User: The target is ribonuclease VapC from Alphaproteobacteria: MTTVVLDASAVLAVLLQEPGAERAHACLSGALCTTVNLAEILAACADKGLSLTVPDALMTGHSVRYVDFDKDLALTAALLRPATRHKGLSLGDRACLALAIREGATAITTDRAWADLDVGCHIEVIR

The starting design is a 68-residue minibinder: MKRYRAVYLANYLEGDTRVFLFFLKNLDDPEDREHVEVYVPAAEVDTPEAAAAVYARENGVEVELKPQ

Modelled complex:
């Protein structure tokens, strides 16, 4: 069993049925998601006029575990800036990577910019 | 009568009720997309197919559930 950490883009792909949705959906069971990425997902849903119960139902139905963005994750996310600045990764992107590093997990994203990153975790680009 | 393609996304128990989450896309209007939560008795409905049929019947619409 491989633990995964969900980037906001992967969850949104499922919710909006965009390219990568099927693979992302298959990855949801028991996955981890930082509260920073949750905030991004909820904001995107609100911007699109979706009820915020929709992402909650998806995540609850798959037993996704939320992980608070703590000081240790903040430090790791900051330390990731040199390796990720060239690709323009956001704080949320680095939060996902930081959690994946901490947990020895695979980060799941739709963003092909992550494919060549030299960071301390496995990355699966699903689009 | 509206016709939808449905994608099953998730389900969970809430007491004696099972909640199914679907993404619906209107087959005749690609801009008409929505999410629906279908509340059903857990003892009677435990598959996406059955839940989609309940939704179709209760709302007077046709639903084509995408194979998983």
């Amino acid at each position: 069993m491989t633990t995964v950490v969900l980037d906001a883009s992967a969850v949104l792909a499922v919710l909006l049925q965009e390219p990568g949705a099927e693979r992302a959906h298959a990855c949801l069971s028991g996955a981890l998601c930082t509260t920073v990425n949750l905030a991004e997902i909820l904001a995107a849903c609100a911007d699109k006029g979706l009820s915020l119960t929709v992402p909650d139902a998806l995540m609850t139905g798959h037993s996704v575990r939320y992980v608070d963005f703590d000081k240790d994750l903040a430090l790791t996310a900051a330390l990731l800036r040199p390796a990720t600045r060239h690709k323009g990764l956001s704080l949320g992107d680095r939060a996902c990577l930081a959690l994946a590093i901490r947990e020895g997990a695979t980060a799941i994203t739709t963003d092909r910019a992550w494919a060549d990153l030299d960071v301390g975790c496995h990355i699966e680009v699903i689009r | 009568m509206k016709r939808y393609r449905a994608v099953y996304l998730a389900n969970y128990l809430e007491g004696d009720t099972r909640v199914f989450l679907f993404f619906l896309k209107n087959l005749d209007d690609p801009e008409d997309r929505e999410h629906v939560e279908v509340y059903v008795p857990a003892a009677e409905v435990d598959t996406p197919e059955a839940a989609a049929a309940v939704y179709a019947r209760e709302n007077g619409v046709e639903v084509e559930l995408k194979p998983q």

Where does it sit?

Expert: On a mostly helical surface, involving target residues from Val14 to His25 and from Leu50 to His62. The binder meets it mainly with its first three strands. All structures and effects here come from computation, not from experiment.

User: Call the best design so far the working design. Does the Leu21Lys variant outperform it at binding?

Expert: No, it is predicted to underperform. Binder Leu21, on strand 2, rests against target Val54, Ala57 and Leu58. With lysine, the binder docks differently and this position meets target Leu79. A charged side chain probably suits the original nonpolar patch poorly.

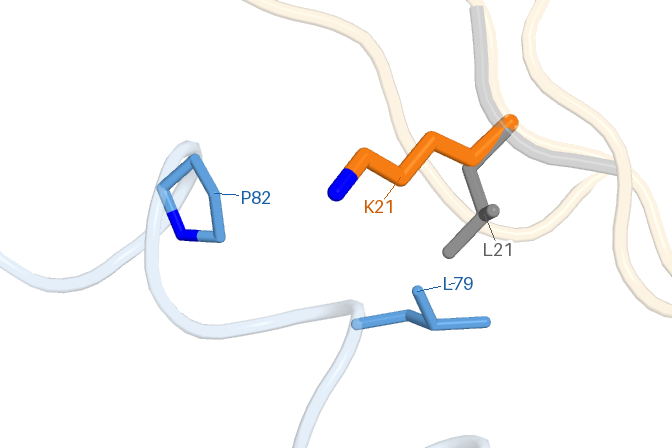
Leu21Lys in the variant's pose, with the old side chain gray, the new one orange, and target Leu79 and Pro82 blue. Each close-up shows one of several predicted models, with close polar atoms joined by dashes; the text counts only contacts that most of the models share.

User: Good or bad for binding: Tyr8Phe/Phe23Val?

Expert: Very bad, by prediction. Binder Tyr8 on strand 1 grazes target His25, while binder Phe23 on strand 2 lies against target Gln17. With a hydroxyl gone from one and a ring from the other, the variant cannot be placed reliably. Either mutation could be responsible.

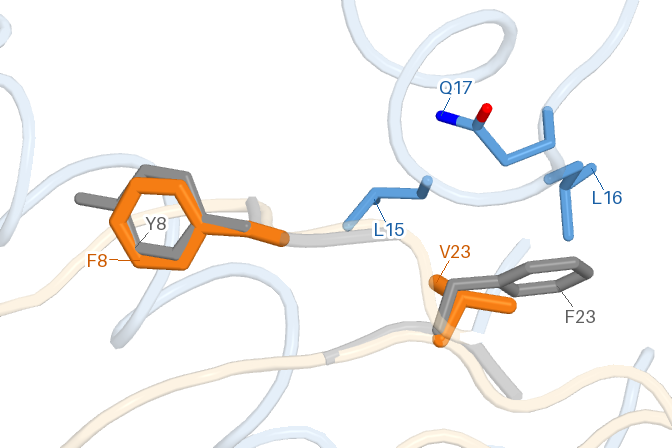
Tyr8Phe/Phe23Val overlaid on the earlier pose, with target Leu15, Leu16 and Gln17.

User: If you tried Leu9Tyr, what outcome for binding would you anticipate?

Expert: A steep predicted decline. The backbone of binder Leu9, on strand 1, hydrogen-bonds to target His25 and His62. With tyrosine, no dependable pose emerges. The larger ring may keep that backbone from approaching the histidines.

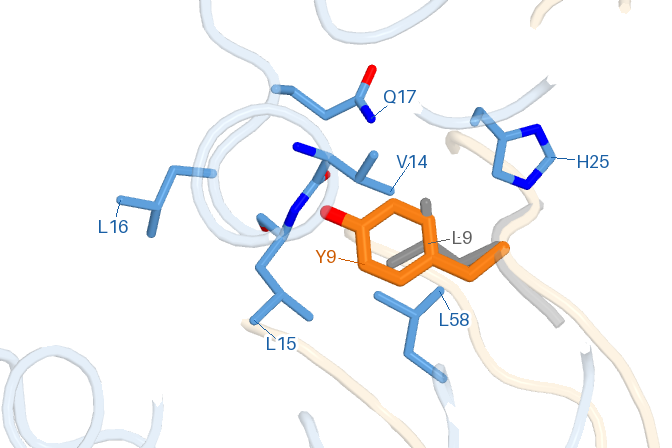
Leu9Tyr overlaid on the earlier pose, with target residues including Leu15, His25 and Leu58.

User: Relative to the working design, would Leu21Met/Glu37Tyr be expected to raise or lower binding?

Expert: Lower it, most likely. Binder Met21 still covers target Val54, Ala57 and Leu58. On strand 3, binder Glu37 hydrogen-bonds to target Thr53, whereas the tyrosine leans on target Ala57. Binder Tyr12 also loses contact with target Thr60. These losses may explain the result, but the mutations' effects cannot be separated.

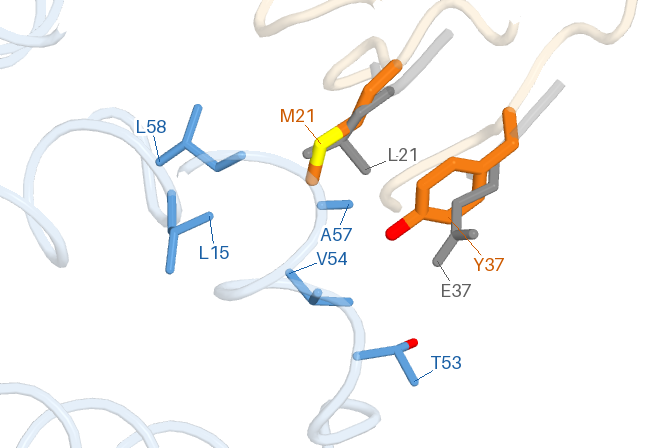
Leu21Met/Glu37Tyr with target Leu15, Thr53, Val54, Ala57 and Leu58.

User: Is binding worse or better with Leu9Val/Val63Pro?

Expert: Worse, as modelled. The binder relocates: its Val9 leaves the histidines for target Thr76, Leu80 and Ile101, with a hydrogen bond between its backbone and that of target Gly120. Binder position 63 has no consistent target contact before or after, though proline could disturb strand 4, where it sits.

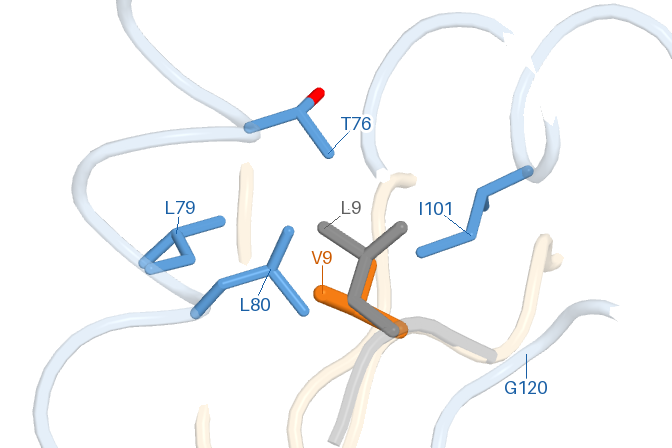
Leu9Val in the variant's pose, with target Thr76, Leu80, Ile101 and Gly120.

User: Should Leu9Ile go into the affinity-maturation round?

Expert: It is optional; predicted binding is about the same, so the working design keeps leucine. The pose does change, with binder Ile9 against target Thr76, Leu80 and Ile101 and bonded backbone to backbone with target Gly120. The tie therefore does not show that isoleucine fits the original site.

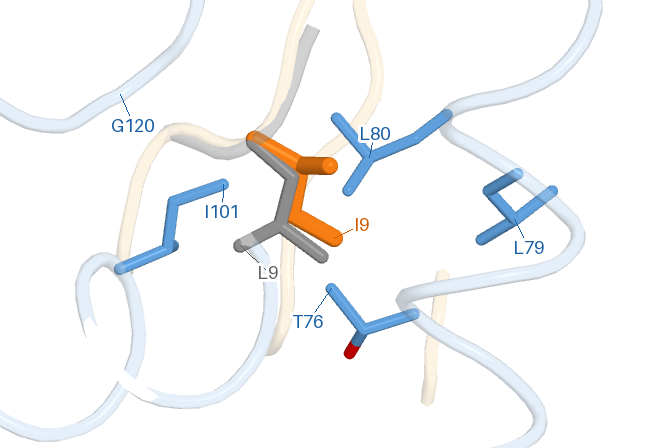
Leu9Ile in the variant's pose, with target Thr76, Leu80, Ile101 and Gly120.

User: Does the Lys66Arg variant outperform the working design?

Expert: No, it is expected to bind less well. Binder Lys66, in a loop, forms a salt bridge with target Glu22. Arginine instead hydrogen-bonds to the backbone of target Ile101 and Arg102 in another pose. Keeping the charge does not guarantee keeping the arrangement.

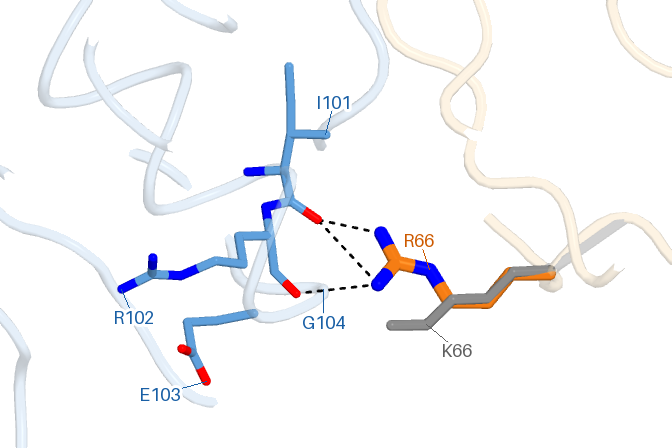
Lys66Arg in the variant's pose, with target Ile101 through Gly104.

User: Is Asn11Tyr good or bad for binding?

Expert: Bad, by a wide predicted margin. Binder Asn11 on strand 1 only brushes target Gly61, yet the tyrosine variant has no trustworthy placement. So slight a contact does not explain the drop.

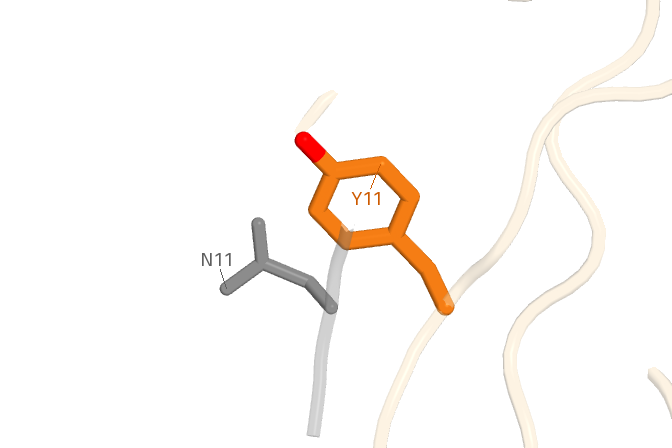
Asn11Tyr, with no target residue near enough to draw.

User: What would you anticipate from Leu9Ala?

Expert: A large decline in computed binding. The bonds to target His25 and His62 give way to a backbone bond with target Gly120 in a different pose. Alanine lacks the packing that valine and isoleucine find there. Side-chain size thus seems to matter even where the hydrogen bonds use the backbone.

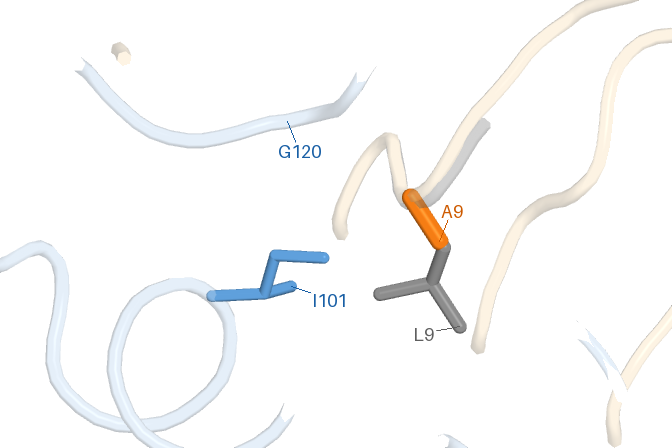
Leu9Ala in the variant's pose, with target Ile101 and Gly120.

User: Would His35Glu/Gln68Ser raise or lower binding?

Expert: Lower it, the prediction suggests. Binder His35, on strand 3, hydrogen-bonds to the backbone of target Leu15 and nestles against target Leu50 and Val54. Glutamate meets target Leu75 and Leu79 in a changed pose. The binder's terminal residue 68 goes from skimming target His25 to skimming Gly120 and His122. Losing the histidine's contacts is a plausible cause, though this pair does not isolate it.

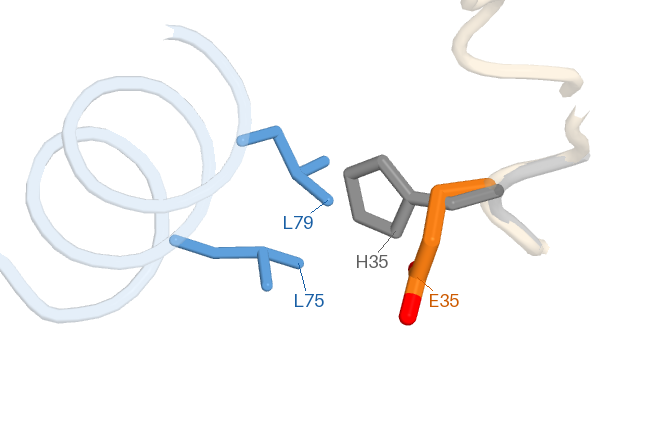
His35Glu in the variant's pose, with target Leu75 and Leu79.

User: Is binding worse or better with Tyr12Phe/Ala53Glu?

Expert: Better, as predicted, and both mutations enter the working design. On strand 1, binder Phe12 covers target Ala57, Thr60 and Gly61 just as tyrosine does. Binder position 53, in helix 1, makes no lasting target contact either way. Shedding the hydroxyl may suit these small, mostly nonpolar residues, or the added charge may help indirectly; the contacts cannot decide.

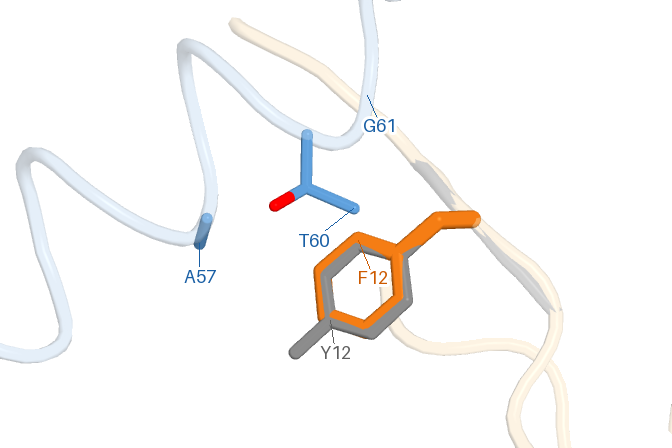
Tyr12Phe with target Ala57, Thr60 and Gly61.

User: Should Val7Ile go into affinity maturation?

Expert: No; it is predicted to undermine binding severely. Both side chains, on binder strand 1, sit against target Gln17. There may be little room for an extra carbon, but the unchanged contact offers no explanation.

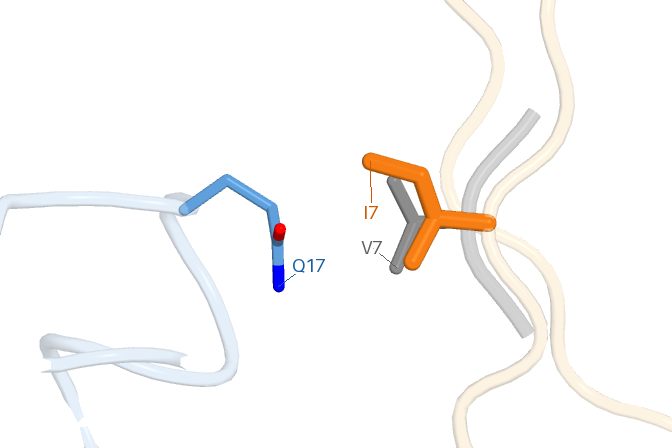
Val7Ile with target Gln17.

User: Does Phe12Asn/Phe23Asp outperform the working design?

Expert: No, its predicted binding falls far short. The binder's rings no longer cover target Ala57, Thr60, Gly61 and Gln17, and the pose shifts. Binder Asn12 hardly reaches target Pro82, while binder Asp23 lies near target Asp72, another negative charge. Lost packing and repulsion could both contribute.

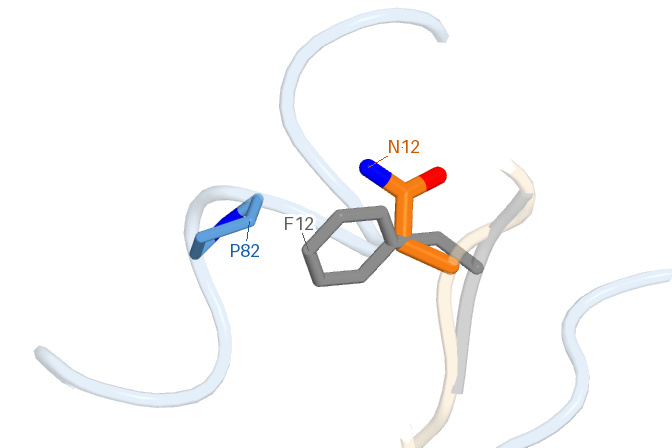
Phe12Asn in the variant's pose, with target Pro82.

User: Good or bad for binding: Arg33His?

Expert: Very bad, as computed. Binder Arg33 on strand 3 has only a glancing contact with target Leu16, but with histidine the binder's placement becomes uncertain. Histidine is shorter and usually uncharged; the contacts do not reveal whether either difference matters.

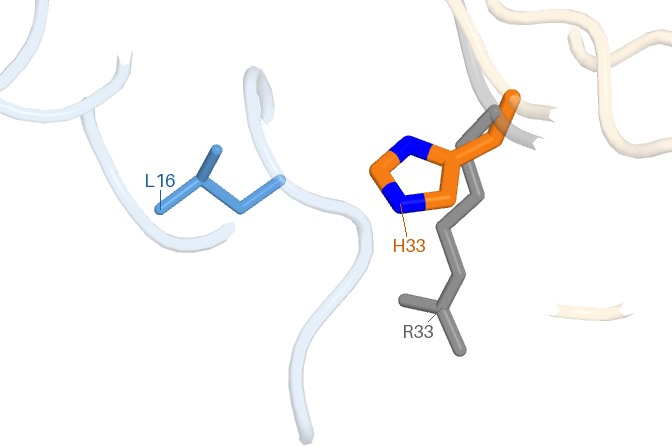
Arg33His overlaid on the earlier pose, with target Leu16.

User: If you tried His35Phe, what would you anticipate?

Expert: A sharp decline in predicted binding, with no reliable pose. Phenylalanine could in principle pack against target Leu50 and Val54, but its ring cannot hydrogen-bond to the backbone of target Leu15. Charged glutamate cannot donate a hydrogen bond either, so both variants are consistent with a need for histidine's polar ring.

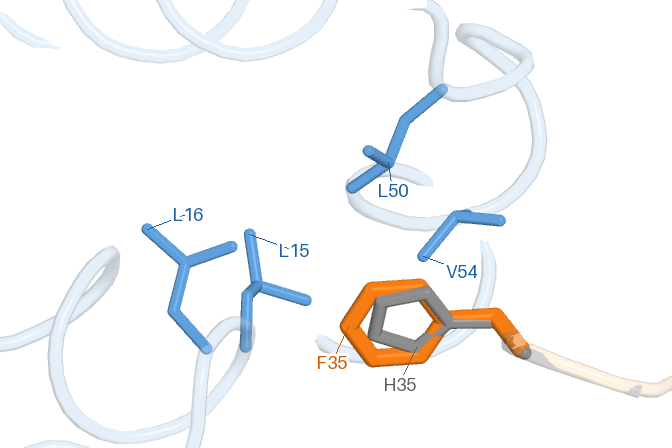
His35Phe overlaid on the earlier pose, with target Leu15, Leu16, Leu50 and Val54.

User: Would Leu9Asn/Ala10Tyr be expected to raise or lower binding?

Expert: It is expected to lower it greatly. In the working design, binder Leu9 bonds to target His25 and His62, and binder Ala10 tucks against target Leu58. The variant has no convincing pose. Polarity at position 9, bulk at position 10, or both may unseat strand 1.

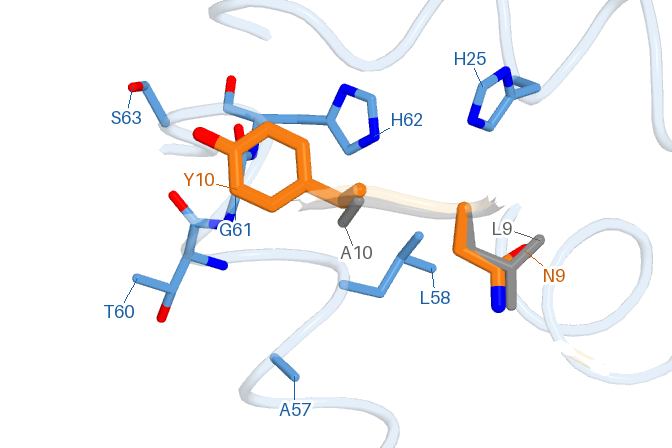
Leu9Asn/Ala10Tyr overlaid on the earlier pose, with target residues including His25, Leu58 and His62.

User: Is binding worse or better with Arg5Glu?

Expert: Better, by prediction, so it joins the working design. Neither residue at this strand 1 position stays in touch with the target, and the salt bridge from binder Lys66 to target Glu22 disappears. The contacts do not explain the gain; the charge reversal may act indirectly.

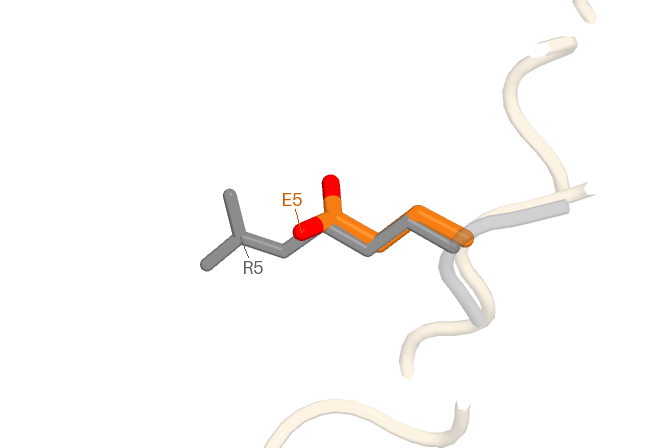
Arg5Glu, with no target residue near enough to draw.

User: Should Leu9Val/Phe23Leu go into affinity maturation?

Expert: No; modelled binding suffers greatly. Binder Phe23, which now lies against target Leu16 and Gln17, becomes a leucine that only grazes target Thr76 and Ile101 in another pose. Binder Val9 again leaves the histidines, meeting target Leu80 and Ile101 and bonding to the backbone of Gly120. Both replacements are nonpolar, which suggests that shape matters too.

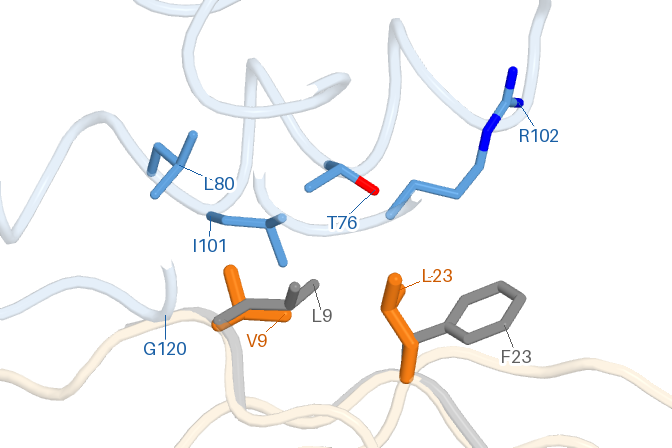
Leu9Val/Phe23Leu in the variant's pose, with target Thr76, Leu80, Ile101 and Gly120.

User: Which design comes out best overall?

Expert: The one carrying Arg5Glu/Tyr12Phe/Ala53Glu. It is predicted to bind far better than the start, and its interface is modelled with confidence.

Its sequence is: MKRYEAVYLANFLEGDTRVFLFFLKNLDDPEDREHVEVYVPAAEVDTPEAAAEVYARENGVEVELKPQ

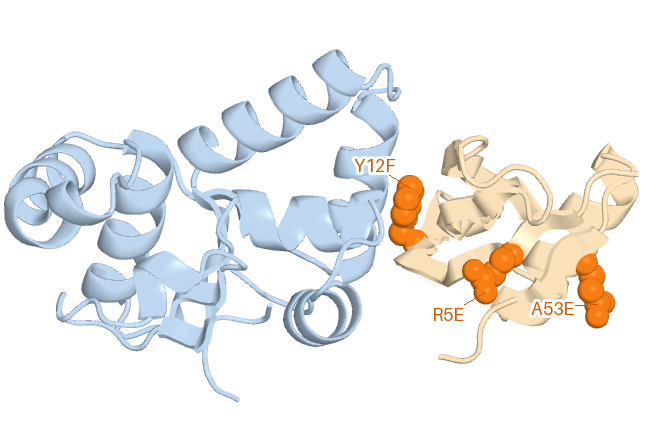
The final complex, with the target pale blue, the binder pale orange, and side chains that differ from the start as orange spheres.

User: What does this target want from a binder?

Expert: The predictions favor a closely fitted, largely nonpolar sheet face. Binder Ala10, Phe12 and Leu21 supply a small side chain, an aromatic ring and an aliphatic one along the target helix from Val54 to Gly61. The binder's compact Val7 meets target Gln17, and its aromatic Phe23 covers target Leu16 and Gln17.

Hydrogen bonds complete the interface: binder Leu9's backbone to target His25 and His62, binder His35 to target Leu15's backbone, and binder Glu37 to target Thr53. Position 9 favors a leucine-sized nonpolar residue, although isoleucine changes the pose. The salt bridge to target Glu22 appears dispensable, and gains can come from outside the interface, as with binder Glu5.

On the binder, the predictions argue against lysine at 21, phenylalanine at 35, extra bulk at 7 or 11, much larger or smaller residues at 9, and swapping the rings at 12 and 23 together for small polar groups. They also favor keeping Arg33 and Lys66, where even seemingly mild substitutions cost predicted binding.